A tryptophan on one strand of the target, a bacterial DUF4143 domain-containing protein, lay amid leucines, phenylalanines and prolines at the site addressed by a helical minibinder of 91 residues. All structures and outcomes described here are predictions from a model, and none has been checked by experiment.

Target sequence: MLVNILSSQSARQITYSTLSSQIQITIDTVRRWIHTLCNLHLGFLVRPWYKNVSRSLRKEPKWFLRDWSLIEDPGARAETFIACHLLKAVEGWTDLGLGEFHLGYLRDKEQKEVDFIVTQDGKPWFLVEAKSADTKISPALRYYQNQLKVPLAFQVVLDTDYVDASCFQSPGSPLIVPARTFLSQLL

Starting binder sequence: GDDDEALELRRRTGMFDFISQLSRLPADEKEAVKEAMRRLSRSERREFQRFSRRQWRRLLRRFVSRYRASGRNPSRVVRLFREVMREVRRS

Backbone model:
């Protein structure tokens, strides 16, 4: 039951009370079952990032499937594909001893959202907005980079040709990069 | 201070450049660097993490050059990496 619901909700915020009501089980059981599904690598959670860590823990996480190929909606599929690669990257960089890296997302009370933020040692490092084809820079991406003074910001576009060039040459403003170029440079 | 923040920002941007450059190496060279990094002590990791962008670029260039010159010898990877780290730190 829970697996079927979560399989249709990749790249979406989830609430344990909503799932509890849908399945008619306790919130505590929903929490335990989601933890089990994450340990079995069906999917993972990405929490919103705030300077206040307590707020991050209280706000709704996003759920992501590990197998992005099953997702029909192009936007959710693109976002989930990038999430999987970013999760692997932050874990890999941390394991190599480059620092402490974590994956989050950005959303404010006006629903202005950036798909991903990566932190290095607790501080914003780079932002990622995932798009299937749209090559116009998202206003939210530009806004958050400026507001949080994030060193790097990328709009990653899946349906565009590979470019063999470093995508890290223009700090201080967002870059549009092909997904294959961007992901090939994360180790 | 503002100078400390600017330096930290440049370092973090430079680390992303280092990761990108490492990703583009041939597979055996990439794995050699990753192996050396895995074996650094806690204090060596802290030293490495404080490098500037220029220092990371020089580290990668010099290590790869010496690794190739060693006949791509896996048993020398960690020692060579440490030697180059010391040289790059001094400059």
């Amino acid at each position: 039951m829970l697996v079927n619901i979560l399989s249709s909700q990749s790249a979406r915020q989830i609430t344990y009370s909503t799932l509890s009501s849908q399945i008619q089980i306790t919130i505590d059981t929903v929490r335990r079952w989601i933890h089990t599904l994450c340990n079995l690598h069906l999917g993972f959670l990405v929490r919103p990032w705030y300077k206040n860590v307590s707020r991050s823990l209280r706000k709704e996480p996003k759920w992501f499937l590990r197998d992005w190929s099953l997702i029909e909606d192009p936007g959710a599929r693109a976002e989930t594909f990038i999430a999987c690669h970013l999760l692997k990257a932050v874990e890999g960089w941390t394991d190599l001893g480059l620092g402490e890296f974590h994956l989050g997302y950005l959303r404010d009370k006006e629903q202005k959202e950036v798909d991903f933020i990566v932190t290095q040692d607790g501080k914003p490092w780079f932002l990622v907005e995932a798009k299937s084809a749209d090559t116009k820079i998202s206003p939210a991406l530009r806004y958050y980079q400026n507001q949080l003074k994030v060193p790097l910001a990328f709009q990653v576009v899946l349906d565009t040709d590979y470019v063999d060039a470093s995508c890290f040459q223009s700090p201080g403003s967002p870059l549009i990069v092909p997904a294959r170029t961007f992901l090939s440079q994360l180790l | 201070g503002d100078d400390d923040e600017a330096l930290e920002l440049r370092r973090r941007t430079g680390m992303f450049d280092f990761i990108s450059q490492l990703s583009r190496l041939p597979a055996d060279e990439k794995e050699a660097v990753k192996e050396a990094m895995r074996r650094l002590s806690r204090s060596e990791r802290r030293e490495f993490q404080r490098f500037s962008r220029r220092q990371w670029r020089r580290l990668l260039r010099r290590f790869v050059s010496r690794y190739r010159a060693s006949g791509r010898n896996p048993s020398r990877v960690v020692r060579l990496f440490r030697e180059v780290m010391r040289e790059v730190r001094r400059s």

The binder's first helix ran across that tryptophan, target W125, and reached from target P151 at one end to L187 at the other. Its second and third helices met target L96, G97 and L98. Each mutant was made from, and compared with, the best design so far, called the template.

The first mutant, T13I/R24Q, was a better predicted binder than the starting design. Binder T13 had touched only target P171, whereas isoleucine also reached P151 and L152. Replacing a hydroxyl with hydrocarbon plausibly suited this nonpolar patch. At binder position 24, glutamine gave up the arginine's salt bridge to target D164 and only grazed Q185. The separate contributions were unknown, and both changes entered the template.

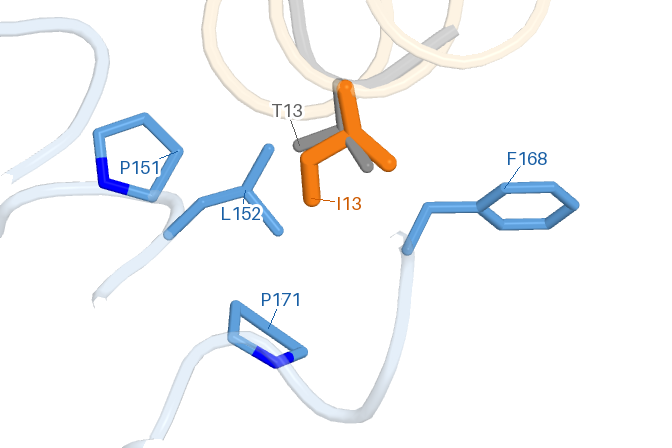
T13I beside target P151, L152, F168 and P171, with the old side chain gray, the new one orange and target residues blue. The close-ups each come from a single predicted structure, whose polar contacts are dashed; the text goes by what most predictions agree on, which may be fewer bonds.

I13K/M37S came out far behind in the prediction. The lysine still lay against target P151 and L152, but lost P171 and brought a charge to a hydrophobic surface. On the binder's second helix, M37 had covered target L96 and L98, while serine offered only a hydrogen bond to the L96 backbone. Either loss of nonpolar contact could have been responsible.

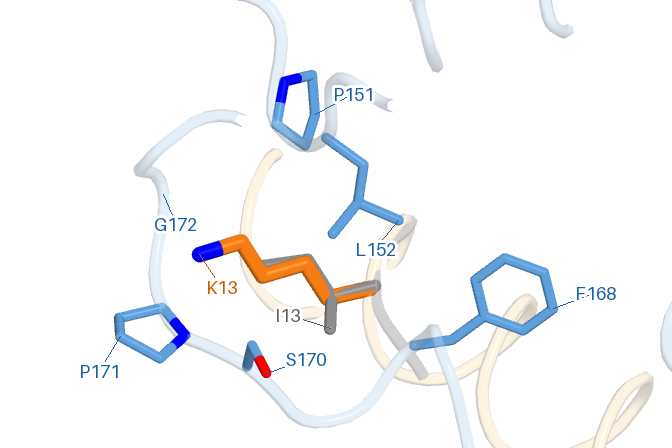
I13K with target P151, L152, F168, S170, P171 and G172.

For I13Q/Q49N the predicted effect was neutral, so the template was retained. Binder Q13 lost target P171 but kept P151 and L152 and added a hydrogen bond to the P151 backbone, perhaps in compensation. Binder N49, though shorter than glutamine, preserved both the hydrogen bond to the target G97 backbone and the contact with L98.

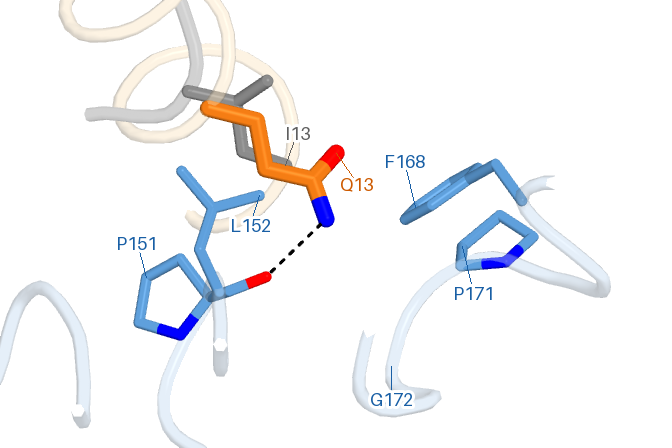
I13Q with target P151, L152, F168, P171 and G172.

I13V/I19Q was strongly disfavored by the calculation. No reliable pose emerged, so the new contacts could not be described. In the template, binder I19 sat among target W93, L98, W125 and L186, where a polar amide would probably be costly to bury. Valine also shortened the side chain at binder position 13, and the two effects could not be separated.

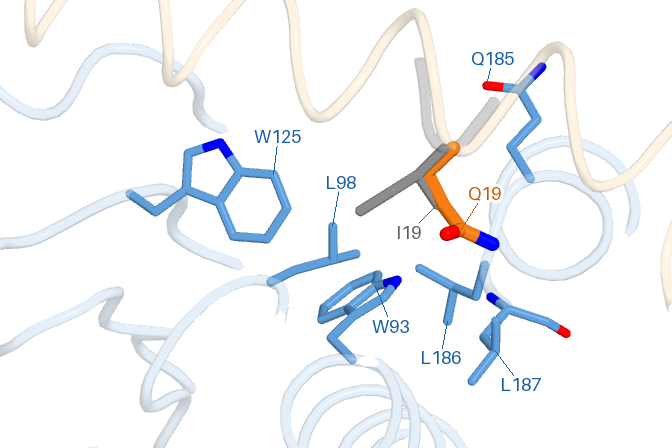
I19Q with target W93, L98, W125, Q185, L186 and L187.

A large predicted loss also followed I13V/S23W. Of the target residues touched by binder I13, valine kept only L152. The tryptophan spread over target L96, Q185, L186 and L187, and its backbone partner for hydrogen bonding was L186, where the serine's had been L187. Meanwhile binder S20 lost its hydrogen bond to target Q185, and binder L22 and K30 left target L187. The bulky ring may have gained its contacts at its neighbors' expense.

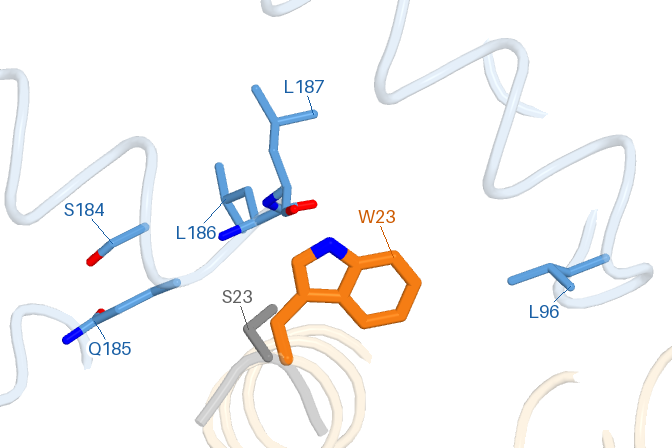
S23W with target L96, S184, Q185, L186 and L187.

M15Y/F18L was a much poorer predicted binder and could not be placed on the target with confidence. Binder M15 had rested on target L98 and W125, while binder F18 only brushed L98. A rigid tyrosine might not have fitted where flexible methionine did, although the leucine could also have disturbed the binder's own packing.

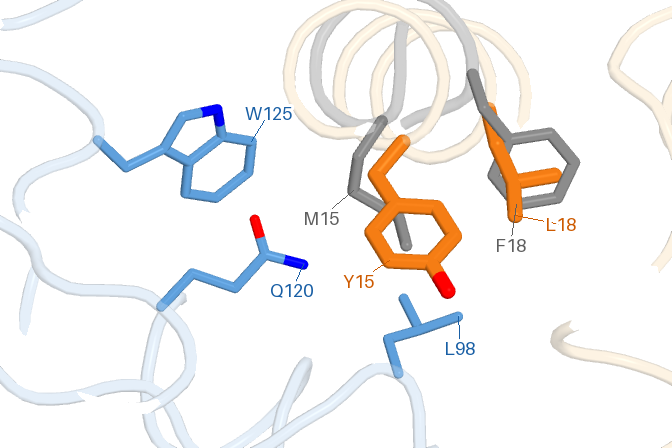
M15Y and F18L with target L98, Q120 and W125.

The calculation disfavored S23A/K30M. Alanine at binder position 23 touched target Q185 and L187 but could not make the serine's hydrogen bond to the L187 backbone. Binder M30 lay against L187 as the lysine had. The missing hydrogen bond was one possible cause, and the removal of a positive charge near the target's C terminus was another.

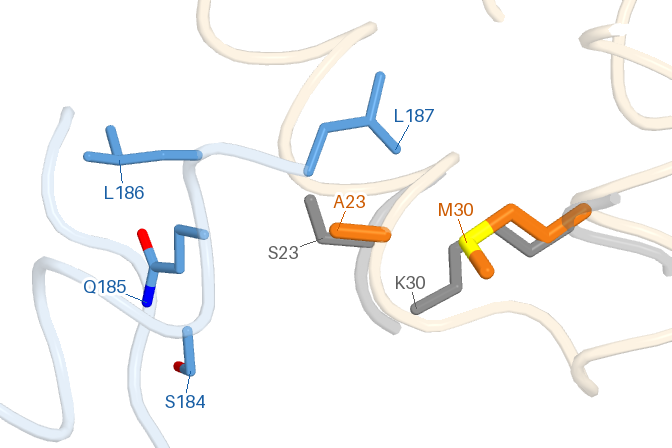
S23A and K30M with target S184, Q185, L186 and L187.

L9R/R10D came out ahead in the prediction. Binder R9 kept the leucine's contact with target P151 and added a hydrogen bond to the K149 backbone. Arginine can do both because it carries hydrogen bond donors at the end of a long aliphatic stem. Binder position 10 had no lasting target contact as either arginine or aspartate. The new bond was thus the visible explanation, though an indirect effect of D10 remained possible. The template now carried L9R/R10D/T13I/R24Q.

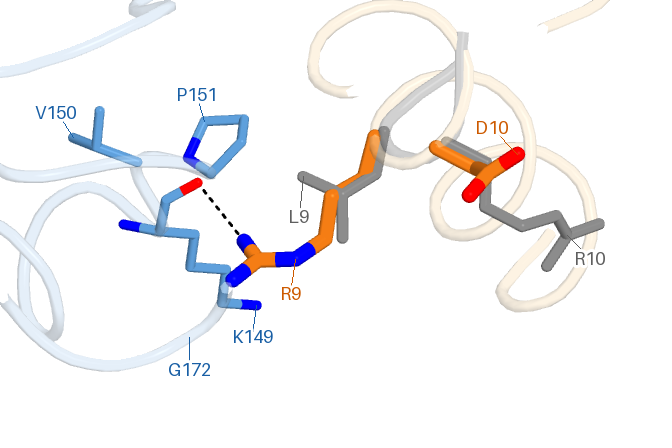
L9R and R10D with target K149, V150, P151 and G172.

F16Y/S23A brought neither a predicted gain nor a loss and was not adopted. Like the phenylalanine, binder Y16 lay against target W125, F126, L152 and F154. It lost F168 and L186 but formed a hydrogen bond to target Q185, while binder S20 lost its own bond to that residue. Binder A23 again lacked the serine's hydrogen bonds to the target backbone. These were evidently dispensable in this setting, which cautioned against blaming S23A alone for the earlier loss.

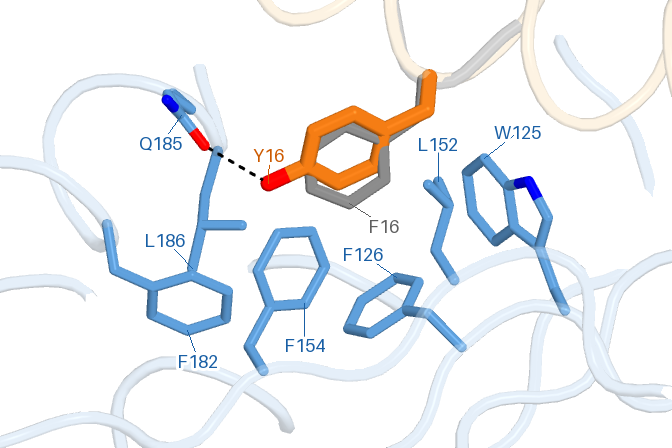
F16Y with target W125, F126, L152, F154, F182, Q185 and L186.

The predicted effect of R12I/F18W was negative. Binder I12 kept the contacts with target W125 and P151, as well as the hydrogen bond from its own backbone to W125, but lost the arginine's bond to the P124 backbone. Binder W18 settled on target L98 as binder M37 withdrew from it. The larger ring therefore seemed to exchange one contact for another, leaving the lost polar bond unpaid for.

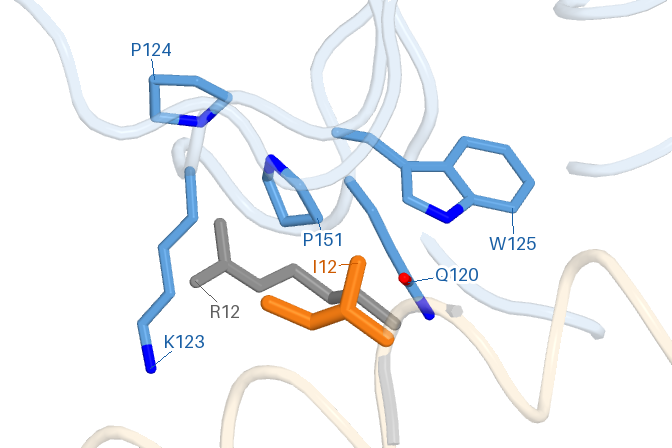
R12I with target Q120, K123, P124, W125 and P151.

I13E/F48A fell far behind the template in the prediction. Binder E13 made no stable contact in place of isoleucine's with target P151, L152 and P171, and binder A48 no longer reached target L98. The pose shifted, separating binder R12 from target W125. New polar contacts, including a salt bridge from binder R38 to target D95, apparently could not replace hydrophobic packing on two separate helices.

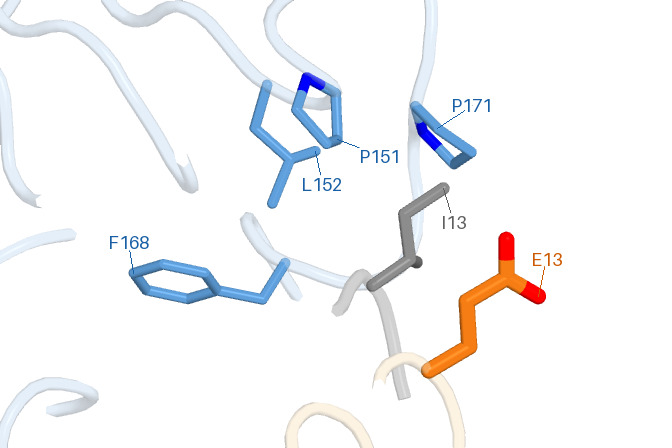
I13E with target P151, L152, F168 and P171.

I19A/R45D likewise produced a large predicted loss. Binder I19 had touched target W93, L98, W125, L186 and L187, but alanine retained only W93. Binder L22 also left target L187, and binder S23 lost its hydrogen bonds to the target backbone. Binder R45 had been marginal near target L96 and G97, and aspartate made no persistent contact. An underfilled pocket at position 19 was the likelier cause, although it was not isolated.

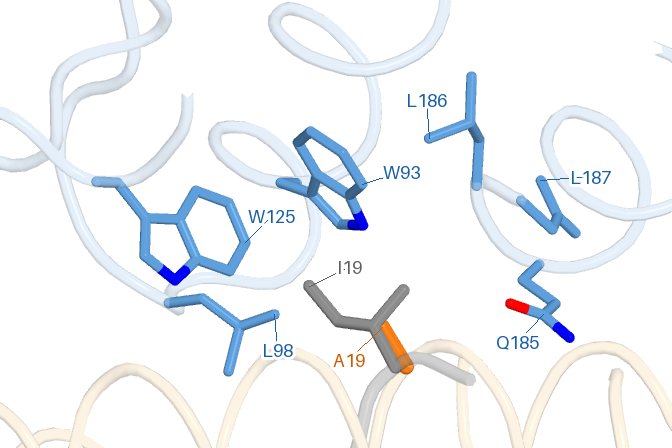
I19A with target W93, L98, W125, Q185, L186 and L187.

With F16Y/L80I the prediction was essentially unchanged, and so was the template. Binder Y16 again lost target F168 and L186 and took over from binder S20 in hydrogen bonding to target Q185, which suggested an even trade. Position 80, on the binder's fifth helix, had no regular contact with the target as either residue.

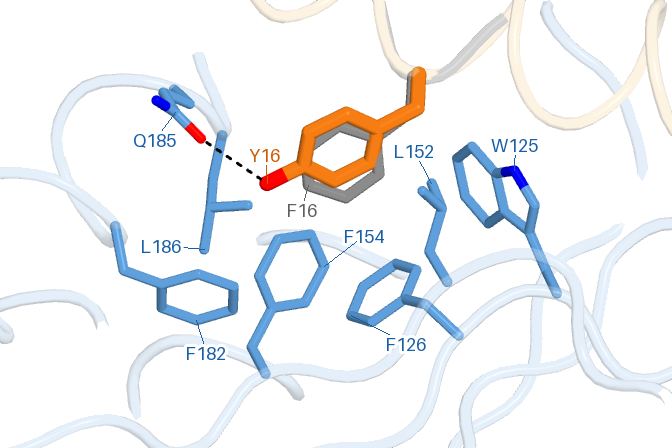
F16Y with target W125, F126, L152, F154, F182, Q185 and L186.

R12Q/L22E was a poorer predicted binder. Binder Q12 reproduced the arginine's contacts, including the hydrogen bond to the target P124 backbone. Binder E22, however, abandoned target L187, with which binder I19 and S23 also lost interactions. This pointed to the glutamate, ill suited to a leucine at the target's C terminus, though the loss of charge at binder position 12 might also have mattered.

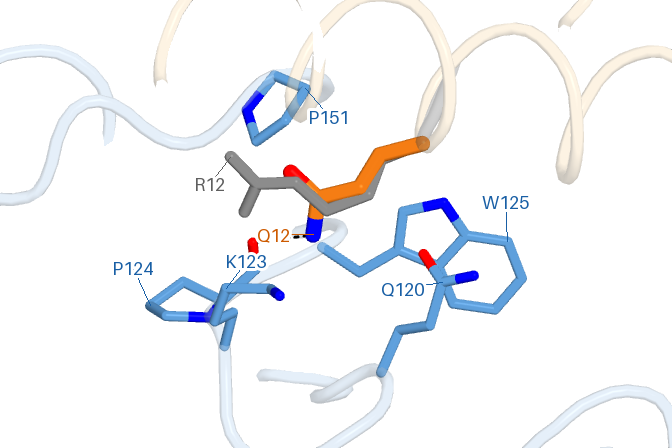
R12Q with target Q120, K123, P124, W125 and P151.

M15L/F16Y drew level with the template in the calculation and did not replace it. Binder L15 stayed on target W125 while exchanging L98 and Q120 for F101, and binder Y16 once more bonded to target Q185. Both changes preserved hydrophobic character and approximate size, which probably explained their tolerance.

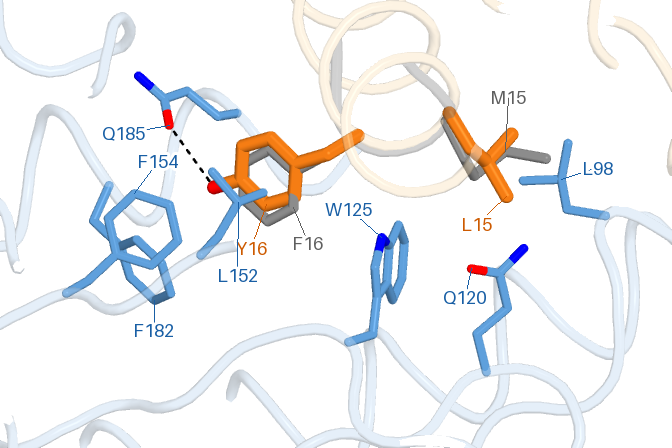
F16Y and M15L with target L98, Q120, W125, L152, F154, F182 and Q185.

The best design overall was therefore L9R/R10D/T13I/R24Q, a better predicted binder than the starting design, with a confidently modelled interface.

Final binder sequence: GDDDEALERDRRIGMFDFISQLSQLPADEKEAVKEAMRRLSRSERREFQRFSRRQWRRLLRRFVSRYRASGRNPSRVVRLFREVMREVRRS

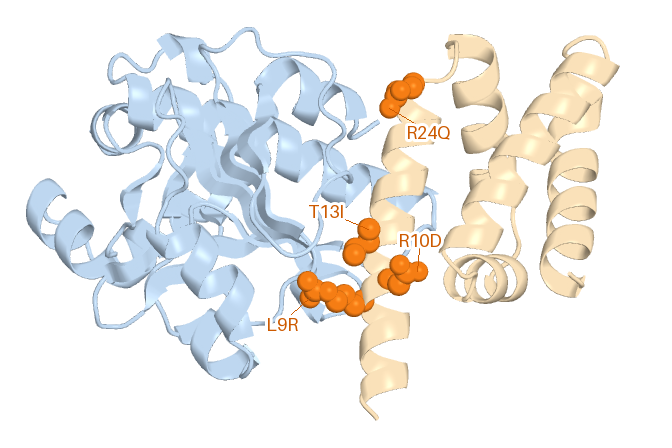
The final complex, with the target pale blue, the binder pale orange and side chains that differ from the start as orange spheres.

The predictions favored a hydrophobic face on the binder's first helix, centered on target W125. It comprised methionine or leucine at position 15, phenylalanine or tyrosine at 16, isoleucine at 19 and leucine at 22, with binder M37 and F48 covering target L98 alongside. Binder position 13 did best with an uncharged side chain, isoleucine or glutamine, that reached both target P151 and L152. Around this core, the favored designs bonded to the target backbone through arginine at binder positions 9 and 12, serine at 23 and glutamine or asparagine at 49, although alanine at 23 was tolerated alongside Y16.

Because changes came in pairs, the features to avoid were inferred from combinations. The calculation disfavored mutants with a charge at binder position 13 or 22, valine at 13, a small or polar residue at 19, truncation at 37 or 48, isoleucine at 12, or an aromatic ring at 15 or 23.